# Reading a minibinder interface on a Nocardia dioxygenase

The surface this binder covers is a patch of strands and loops with a helix at its edge, where nonpolar side chains lie among charged ones. It belongs to a 2OG-Fe dioxygenase family protein from Nocardia, possibly a single domain of it.

Target sequence: MTDVTEPRTAHSLAADGVQLLPATETARRLGAGPENWGRFRRHWEELRVSRAGSGVHTRTLLRYGHFQVSLTGAFELLAHRPPGEPAAGPLTDSFTADPLLAGLLRLLLGFAAELDEATLWDVRVQPVRELAATGAATAAAPPRRAGATLLSWLLLTWDNAEGGASAFSTADGTRVLTAAPDEPGTILLADDRRILHARSGIHPIAATRPAQRDLLEVTFAPA

The starting minibinder, 63 residues long: MELRQTIINDKGEKLIVTYKIVKNLKHVTVEFEDGSTERVPLLKIGTAPYIDVRGKLYFVDLP

Co-folded model of the target and the binder:
Amino acid sequence: MTDVTEPRTAHSLAADGVQLLPATETARRLGAGPENWGRFRRHWEELRVSRAGSGVHTRTLLRYGHFQVSLTGAFELLAHRPPGEPAAGPLTDSFTADPLLAGLLRLLLGFAAELDEATLWDVRVQPVRELAATGAATAAAPPRRAGATLLSWLLLTWDNAEGGASAFSTADGTRVLTAAPDEPGTILLADDRRILHARSGIHPIAATRPAQRDLLEVTFAPA
Amino acid sequence: MELRQTIINDKGEKLIVTYKIVKNLKHVTVEFEDGSTERVPLLKIGTAPYIDVRGKLYFVDLP
Repeated sequence: MTDVTEPRTAHSLAADGVQLLPATETARRLGAGPENWGRFRRHWEELRVSRAGSGVHTRTLLRYGHFQVSLTGAFELLAHRPPGEPAAGPLTDSFTADPLLAGLLRLLLGFAAELDEATLWDVRVQPVRELAATGAATAAAPPRRAGATLLSWLLLTWDNAEGGASAFSTADGTRVLTAAPDEPGTILLADDRRILHARSGIHPIAATRPAQRDLLEVTFAPA
Repeated sequence: MELRQTIINDKGEKLIVTYKIVKNLKHVTVEFEDGSTERVPLLKIGTAPYIDVRGKLYFVDLP
């Protein structure tokens, strides 16, 4: 797919089950400029270390939030403490109240609605920071489904890093898309009902500081 | 009061990281297997502290 010499073919979520939204398009749809992105990225400084995915030379930092979103002619975002919450803790109040998060959830709801006619959505929000030191890489994720309808990943920060490719395939192993976005603001979308997602780890370019990838993972499933 | 953390790297080598409980911890002491020590700056990315020991980076766990 992405390893051919020809330019990438544009994919649509409805037809192909995957879609890449470029950073410029994301910013346009959200009405987001540098100040909005800068404020939003600062929330990643408050993520907590998780023992899962962390080692001597790697760290995974995260927080977790779970919402029900109902559509009764107006958008309403409800914050809940999810069952089985990861040890890293809940979303902060300032993150939950950030207008960019609300705008992003509305954007993603539009994509989720292309896949299912649900009127009530179970929405999981997980900001993640991944760090790898020299000689190490963060853990790769094998092909899997998350049991949702829409999966999404927004890139917030990419620094001193290589790797991190996402591979999207159908259940029979047919590759639909391989992507390794490195531009903050890029969104990957997947229809979890038909697409498996695998991801390789990141590793540093320069030895003097860790590789860093900041992501926002948001999933939609019918409530 | 001083606390200690033992780190075993990917080659099986032991490092002992020693530090004092202070509000603005800026350095830690690393003891190598041969008993020698180095005082190194404590660095961080968000809430993840780490150190640079002879060109290799180690994440550390602090209280």

Every structure and binding outcome here is computed, and none has been measured. Each variant is made from the best design so far and compared with it.

## 1. T47V

Would you expect T47V to help this binder engage the target? No, it is predicted to hinder engagement, so Thr47 stays. This binder loop residue hydrogen-bonds to the backbone of target Leu47. Valine is similar in size but has no hydroxyl, and only grazes the target. The bond from the backbone of binder Gly46 to target Glu45 also goes, suggesting that the loop relies on a polar anchor.

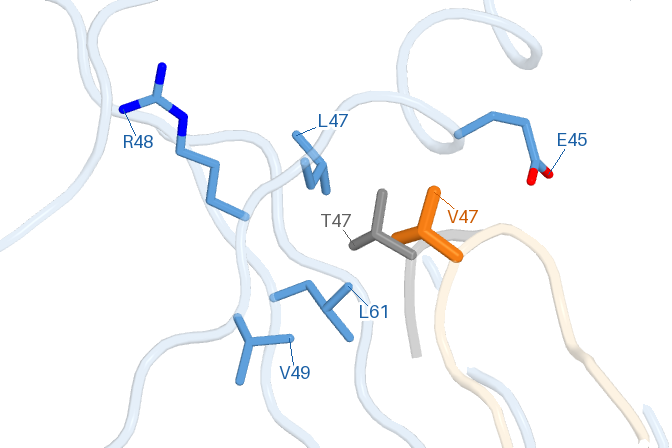
T47V near target Glu45, Leu47 and Leu61, with the old side chain gray, the new one orange and target residues blue. Throughout, dashed lines are the polar contacts of just the one model drawn; a bond that most other predictions lack is treated as absent in the text.

## 2. I45M

Would you expect I45M to loosen this binder's hold on the target? No, the predicted hold is about the same, and Ile45 stays. From its binder strand, isoleucine rests against target Arg129, Leu131 and Pro210. Methionine keeps the last two and trades Arg129 for Gln212, so either nonpolar side chain seems to serve.

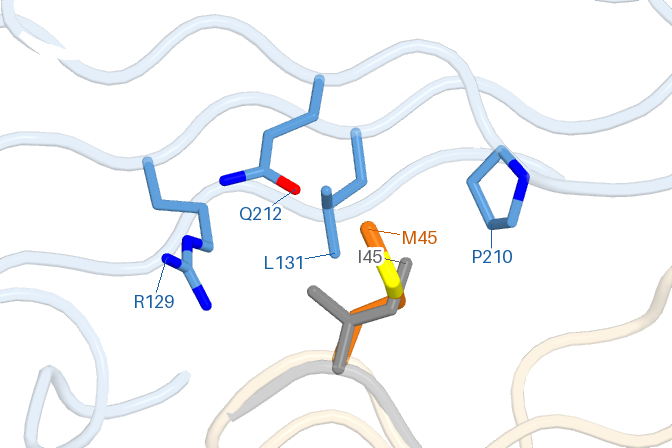
I45M beside target Arg129, Leu131, Pro210 and Gln212.

## 3. F59Y

What's the binding outcome of F59Y? A large predicted reduction, so the swap is dropped. Phe59, in the binder's last strand, nestles among target His57, Thr58, Arg59, Leu131 and Pro210, while its backbone pairs with target Val56. With tyrosine, the binder has no reliable placement. The added hydroxyl may be too bulky or too polar for this site.

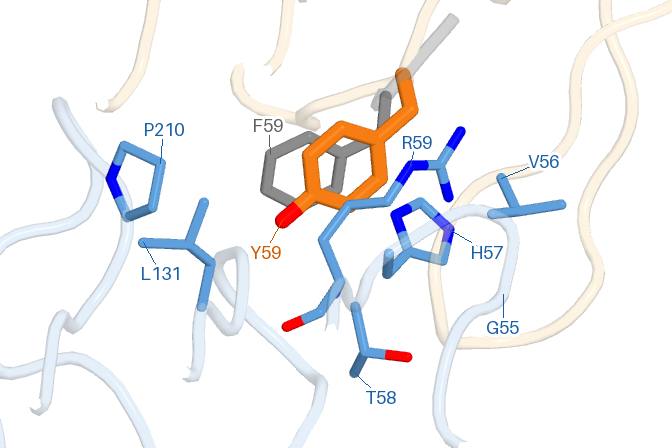
F59Y laid onto the earlier design's pose, near target His57, Arg59, Leu131 and Pro210.

## 4. P41E

Would you expect P41E to help this binder engage the target? No, predicted engagement seems unaffected, and Pro41 stays. Neither proline nor glutamate makes lasting contact with the target from this binder strand, so the new charge has no evident partner there.

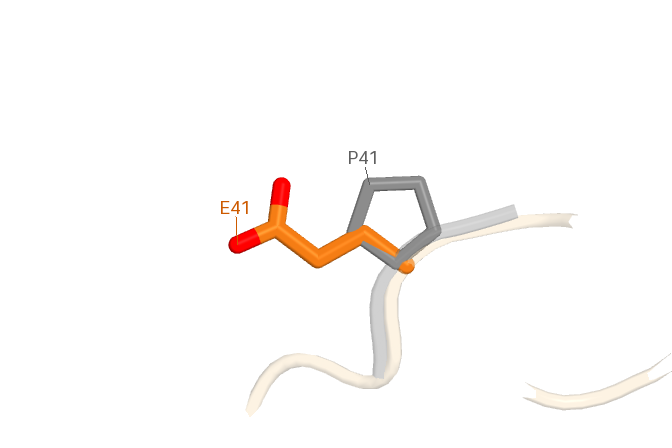
P41E, with no target residue close enough to be drawn.

## 5. L57V

Would you expect L57V to loosen this binder's hold on the target? No, it tightens the predicted hold greatly, and this variant becomes the best design so far. Binder Leu57, in the last strand, lies against target Ala133, Arg209 and Pro210. Valine keeps these contacts and adds Thr208, while its backbone hydrogen bond moves from target His57 to Thr134.

Elsewhere, binder Ile8 now bonds to target His57 through its backbone, and binder Asp10 and Lys56 meet target Gly135 and Thr134, respectively. Binder Ile7 leaves target Val56, and binder Ile45 leaves target Arg129 and Pro210. Valine is shorter and well suited to strands, so it may let the binder settle into a better position.

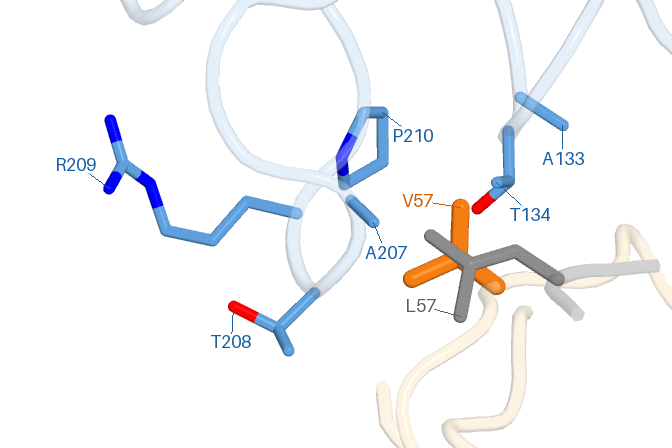
L57V among target Ala133, Thr134, Thr208, Arg209 and Pro210.

## 6. Y50E

What's the binding outcome of Y50E? A large predicted reduction, so Tyr50 stays. Both residues reach target Pro210 from a binder strand, but glutamate cannot offer proline a flat aromatic face, which may explain the drop. Binder Val57 gains backbone pairing with target Thr134 and Ala207, yet binder Gly46 and Thr47 lose their hydrogen bonds and Ile45 parts from target Leu131.

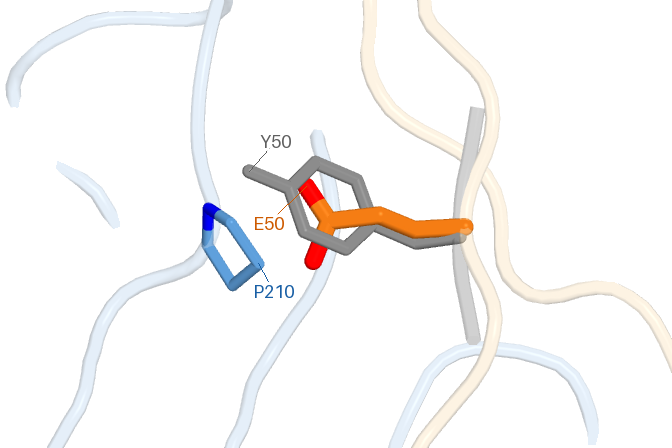
Y50E beside target Pro210.

## 7. K56R

Would you expect K56R to help this binder engage the target? Yes, it should help predicted binding, and the variant becomes the best design so far. In the binder's last strand, lysine and arginine both lean on target Thr134. Arginine keeps the positive charge and has a broader tip, but the contacts do not explain the gain.

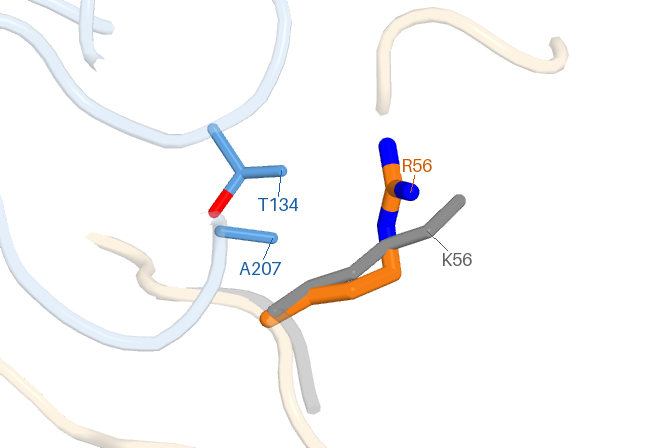
K56R near target Thr134 and Ala207.

## 8. D10S and F59M

Would you expect D10S with F59M to loosen this binder's hold on the target? Yes, the predicted hold loosens, and neither swap is kept. In a binder loop, Ser10 touches target Gly135 as aspartate does. Met59 keeps much of phenylalanine's packing but loses target Thr58 and Ala132, and new backbone pairing at binder Val57 does not make up the difference. A flexible chain may fill the site less well than a ring, though either swap could be responsible.

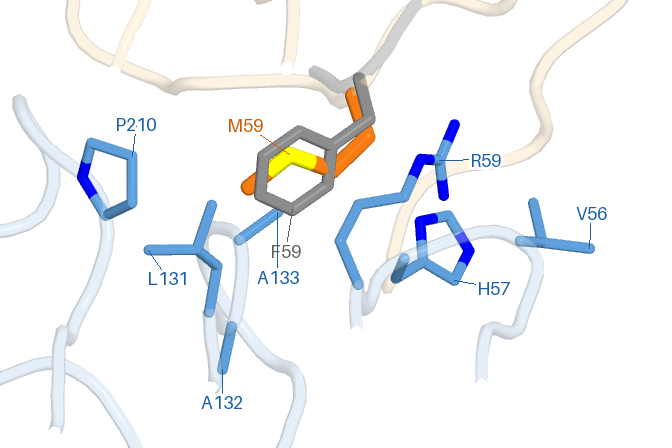
F59M among target His57, Arg59, Leu131, Ala133 and Pro210.

## 9. D10F

What's the binding outcome of D10F? A predicted reduction, so Asp10 stays. Binder Asp10 touches target Gly135, whereas phenylalanine also reaches His57 and Thr134, and binder Lys11 gains a hydrogen bond to the Gly135 backbone. However, binder Ile8 loses its backbone bond to target His57. The ring may gain its packing by displacing the neighboring strand.

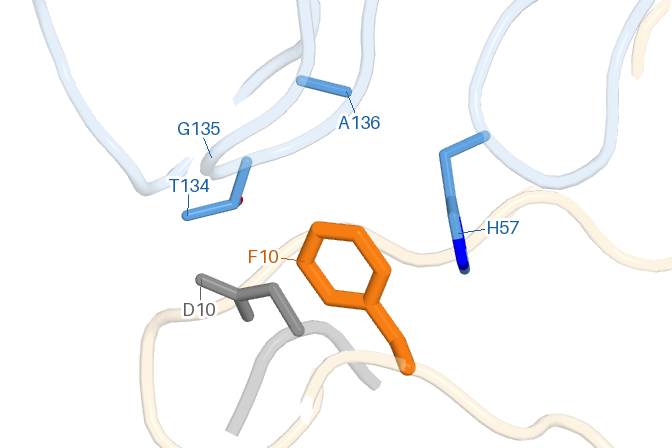
D10F near target His57, Thr134 and Gly135, with the old binder laid onto the new pose.

## 10. I7Y and R56Q

Would you expect I7Y with R56Q to help this binder engage the target? No, the pair is predicted to hinder engagement severely and is dropped. Ile7, in the binder's first strand, only brushes target His57, and tyrosine finds no stable contact. Gln56 still meets target Thr134 but lacks arginine's charge. Binder Ile8 loses its bond to target His57, and binder Asp10 leaves target Gly135. The effects of the two swaps cannot be separated.

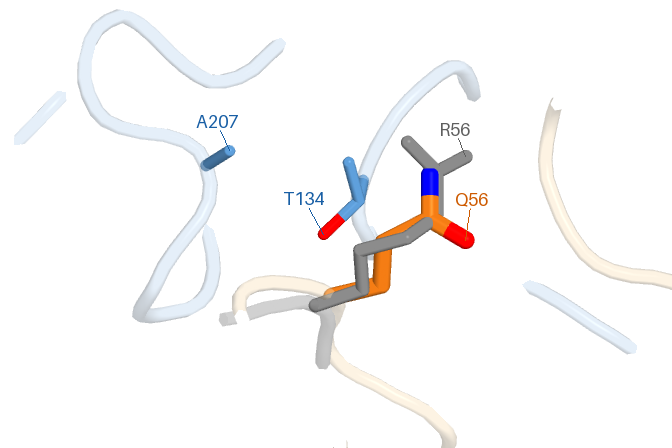
R56Q near target Thr134 and Ala207.

## 11. G46E and V57H

Would you expect G46E with V57H to loosen this binder's hold on the target? Yes, the predicted hold loosens sharply, and both swaps are discarded. Binder Gly46 bonds through its backbone to target Glu45, and binder Val57 fits between target Ala133 and Pro210. The variant has no dependable binding position. Glutamate could repel Glu45, histidine could crowd valine's site, or both could contribute.

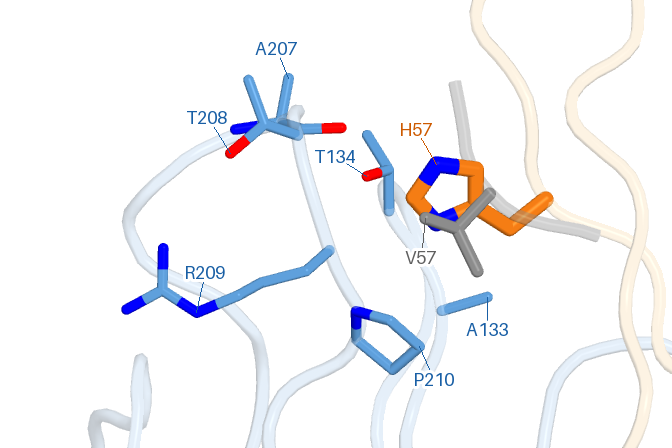
V57H among target Ala133, Thr134, Thr208, Arg209 and Pro210.

## 12. G46P

What's the binding outcome of G46P? A large predicted reduction, so Gly46 stays. Proline has no backbone NH to donate and restricts the loop's shape, either of which could cost the bond to target Glu45. Binder Thr47 now touches Glu45 but loses its bond to target Leu47, while binder Ile45 and Ala48 part from target Gln212 and Leu61, respectively.

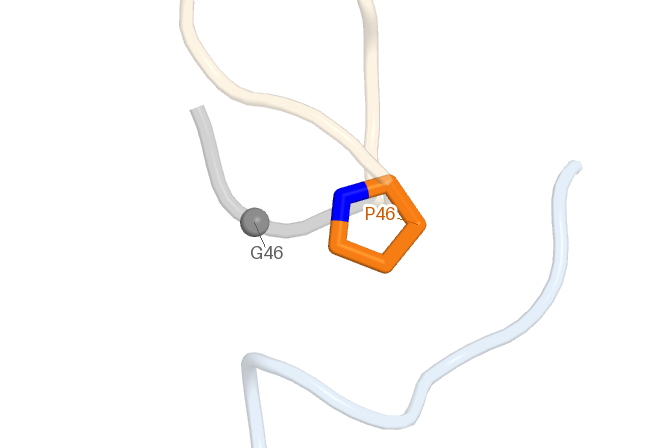
G46P with the old binder laid onto the new pose and no target residue close enough to be drawn.

## 13. D61A

Would you expect D61A to help this binder engage the target? No, predicted engagement is little changed, and Asp61 stays. This loop residue near the binder's end forms a salt bridge with target Arg59, which alanine scarcely reaches. The bridge seems to add little, perhaps because water competes for both charges.

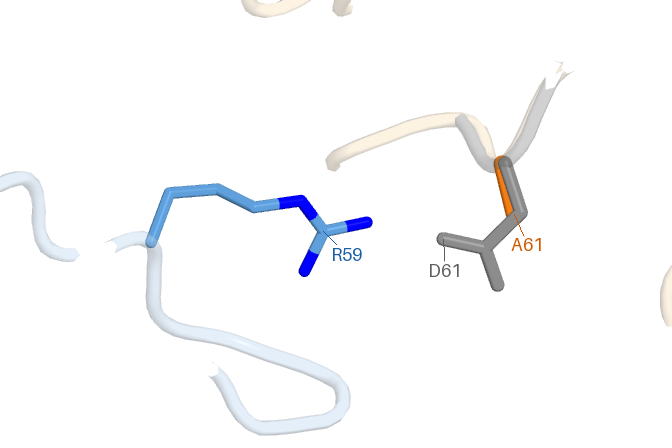
D61A beside target Arg59.

## 14. D10H

Would you expect D10H to loosen this binder's hold on the target? Yes, the predicted hold loosens, and the swap is set aside. Binder Asp10 rests on target Gly135, but histidine keeps no consistent contact. Since phenylalanine also fares worse, this loop may prefer a small or acidic side chain to a ring.

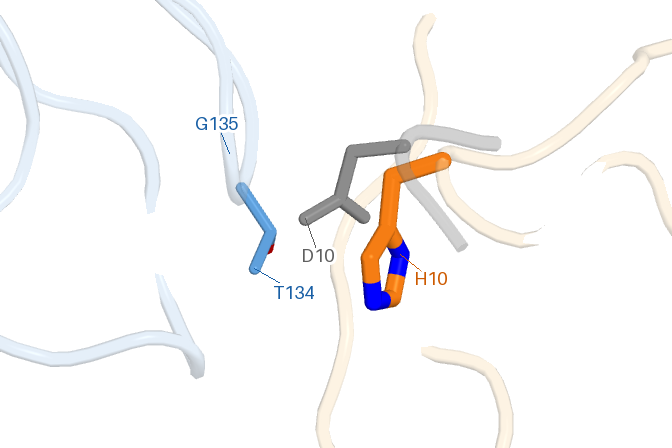
D10H near target Thr134 and Gly135.

## 15. T47R and G55V

What's the binding outcome of T47R with G55V? A predicted improvement, making this the best design so far. Binder Arg47 replaces threonine's bond to the target Leu47 backbone with a salt bridge to target Glu46, though it also lies near the target's positive Arg48 and Arg63. In another binder loop, Val55 only skims target Ala207 and Thr208, as glycine does, while binder Asp52 gains contact with Thr208. The salt bridge is a plausible contributor, but neither swap is tested alone.

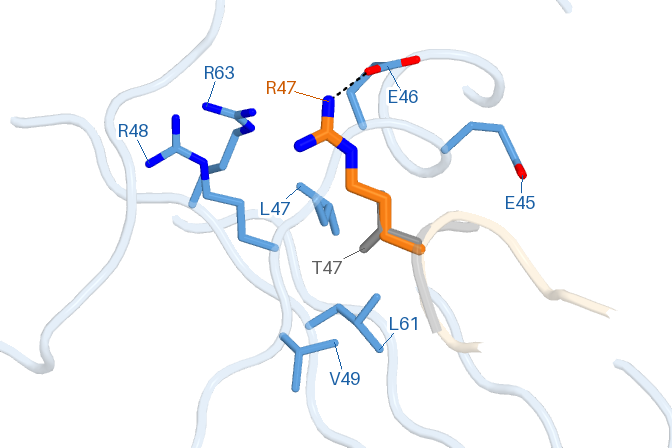
T47R near target Glu46, Leu47, Arg48 and Arg63.

## 16. R47Y

Would you expect R47Y to help this binder engage the target? No, it is predicted to hinder engagement greatly, so Arg47 stays. Tyrosine cannot form the salt bridge to target Glu46, and the binder no longer settles in a trustworthy position. Threonine is tolerated here without a charge, so the ring's bulk may matter too.

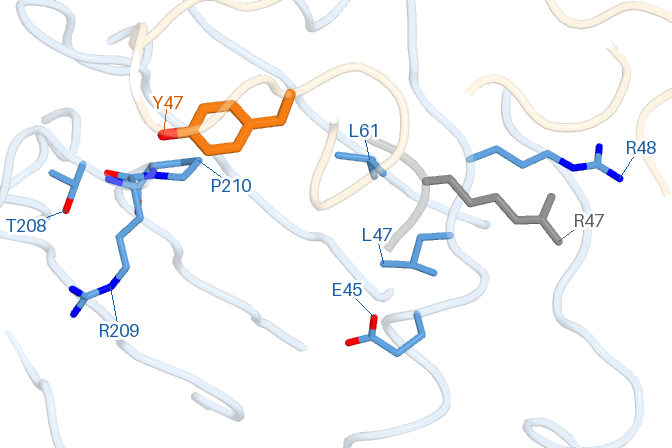
R47Y laid onto the earlier design's pose, near target Glu45, Leu47, Arg48 and Leu61.

## 17. F59Q

Would you expect F59Q to loosen this binder's hold on the target? Yes, the predicted hold loosens greatly, and Phe59 stays. The binder's ring sits between target His57 to Arg59, Leu131 to Ala133, and Pro210. With glutamine, no convincing complex emerges. Together with the tyrosine result, this suggests a site that wants a well-fitting nonpolar side chain.

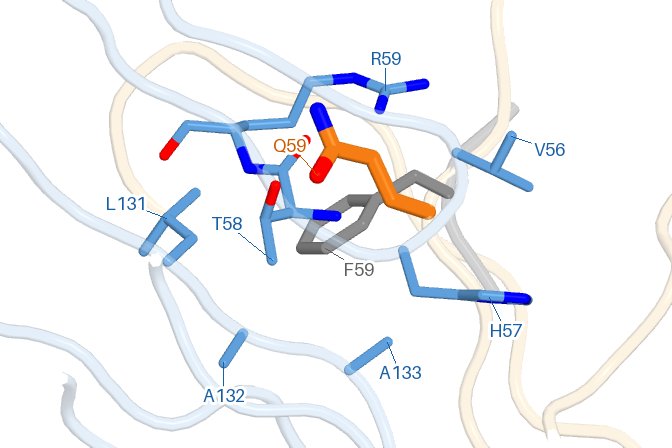
F59Q laid onto the earlier design's pose, near target His57, Arg59, Leu131 and Ala133.

## What this target wants from a binder

The best design overall is variant 15, carrying T47R, G55V, K56R and L57V. Its interface is modelled with confidence, and its predicted binding is far better than that of the starting design.

Final sequence: MELRQTIINDKGEKLIVTYKIVKNLKHVTVEFEDGSTERVPLLKIGRAPYIDVRVRVYFVDLP

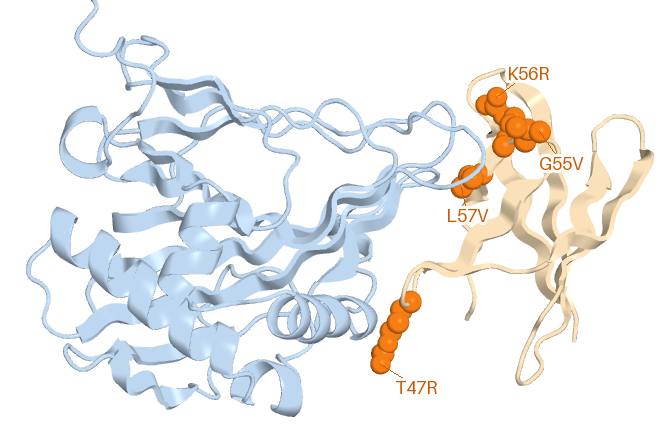
The whole final complex, with the target pale blue, the binder pale orange and side chains that differ from the start as orange spheres.

The predictions favor a nonpolar center on the binder: Phe59 against target Leu131 and its neighbors, compact Val57 between target Ala133 and Pro210, and aromatic Tyr50 on Pro210. Binder position 45 accepts isoleucine or methionine.

Around that center, they favor the binder's flexible Gly46 beside target Glu45, and a polar anchor at binder position 47, either threonine or, alongside Val55, arginine reaching target Glu46. They prefer arginine to lysine at binder position 56, and favor keeping binder Asp10 and the backbone bond from binder Ile8 to target His57. Binder positions 41 and 61 tolerate the swaps tried.

On the binder, the predictions argue against tyrosine or glutamine at 59, glutamate at 50, proline at 46, valine or tyrosine at 47, and rings at 10. Extra contacts alone do not ensure better predicted binding, so check what each swap disturbs elsewhere.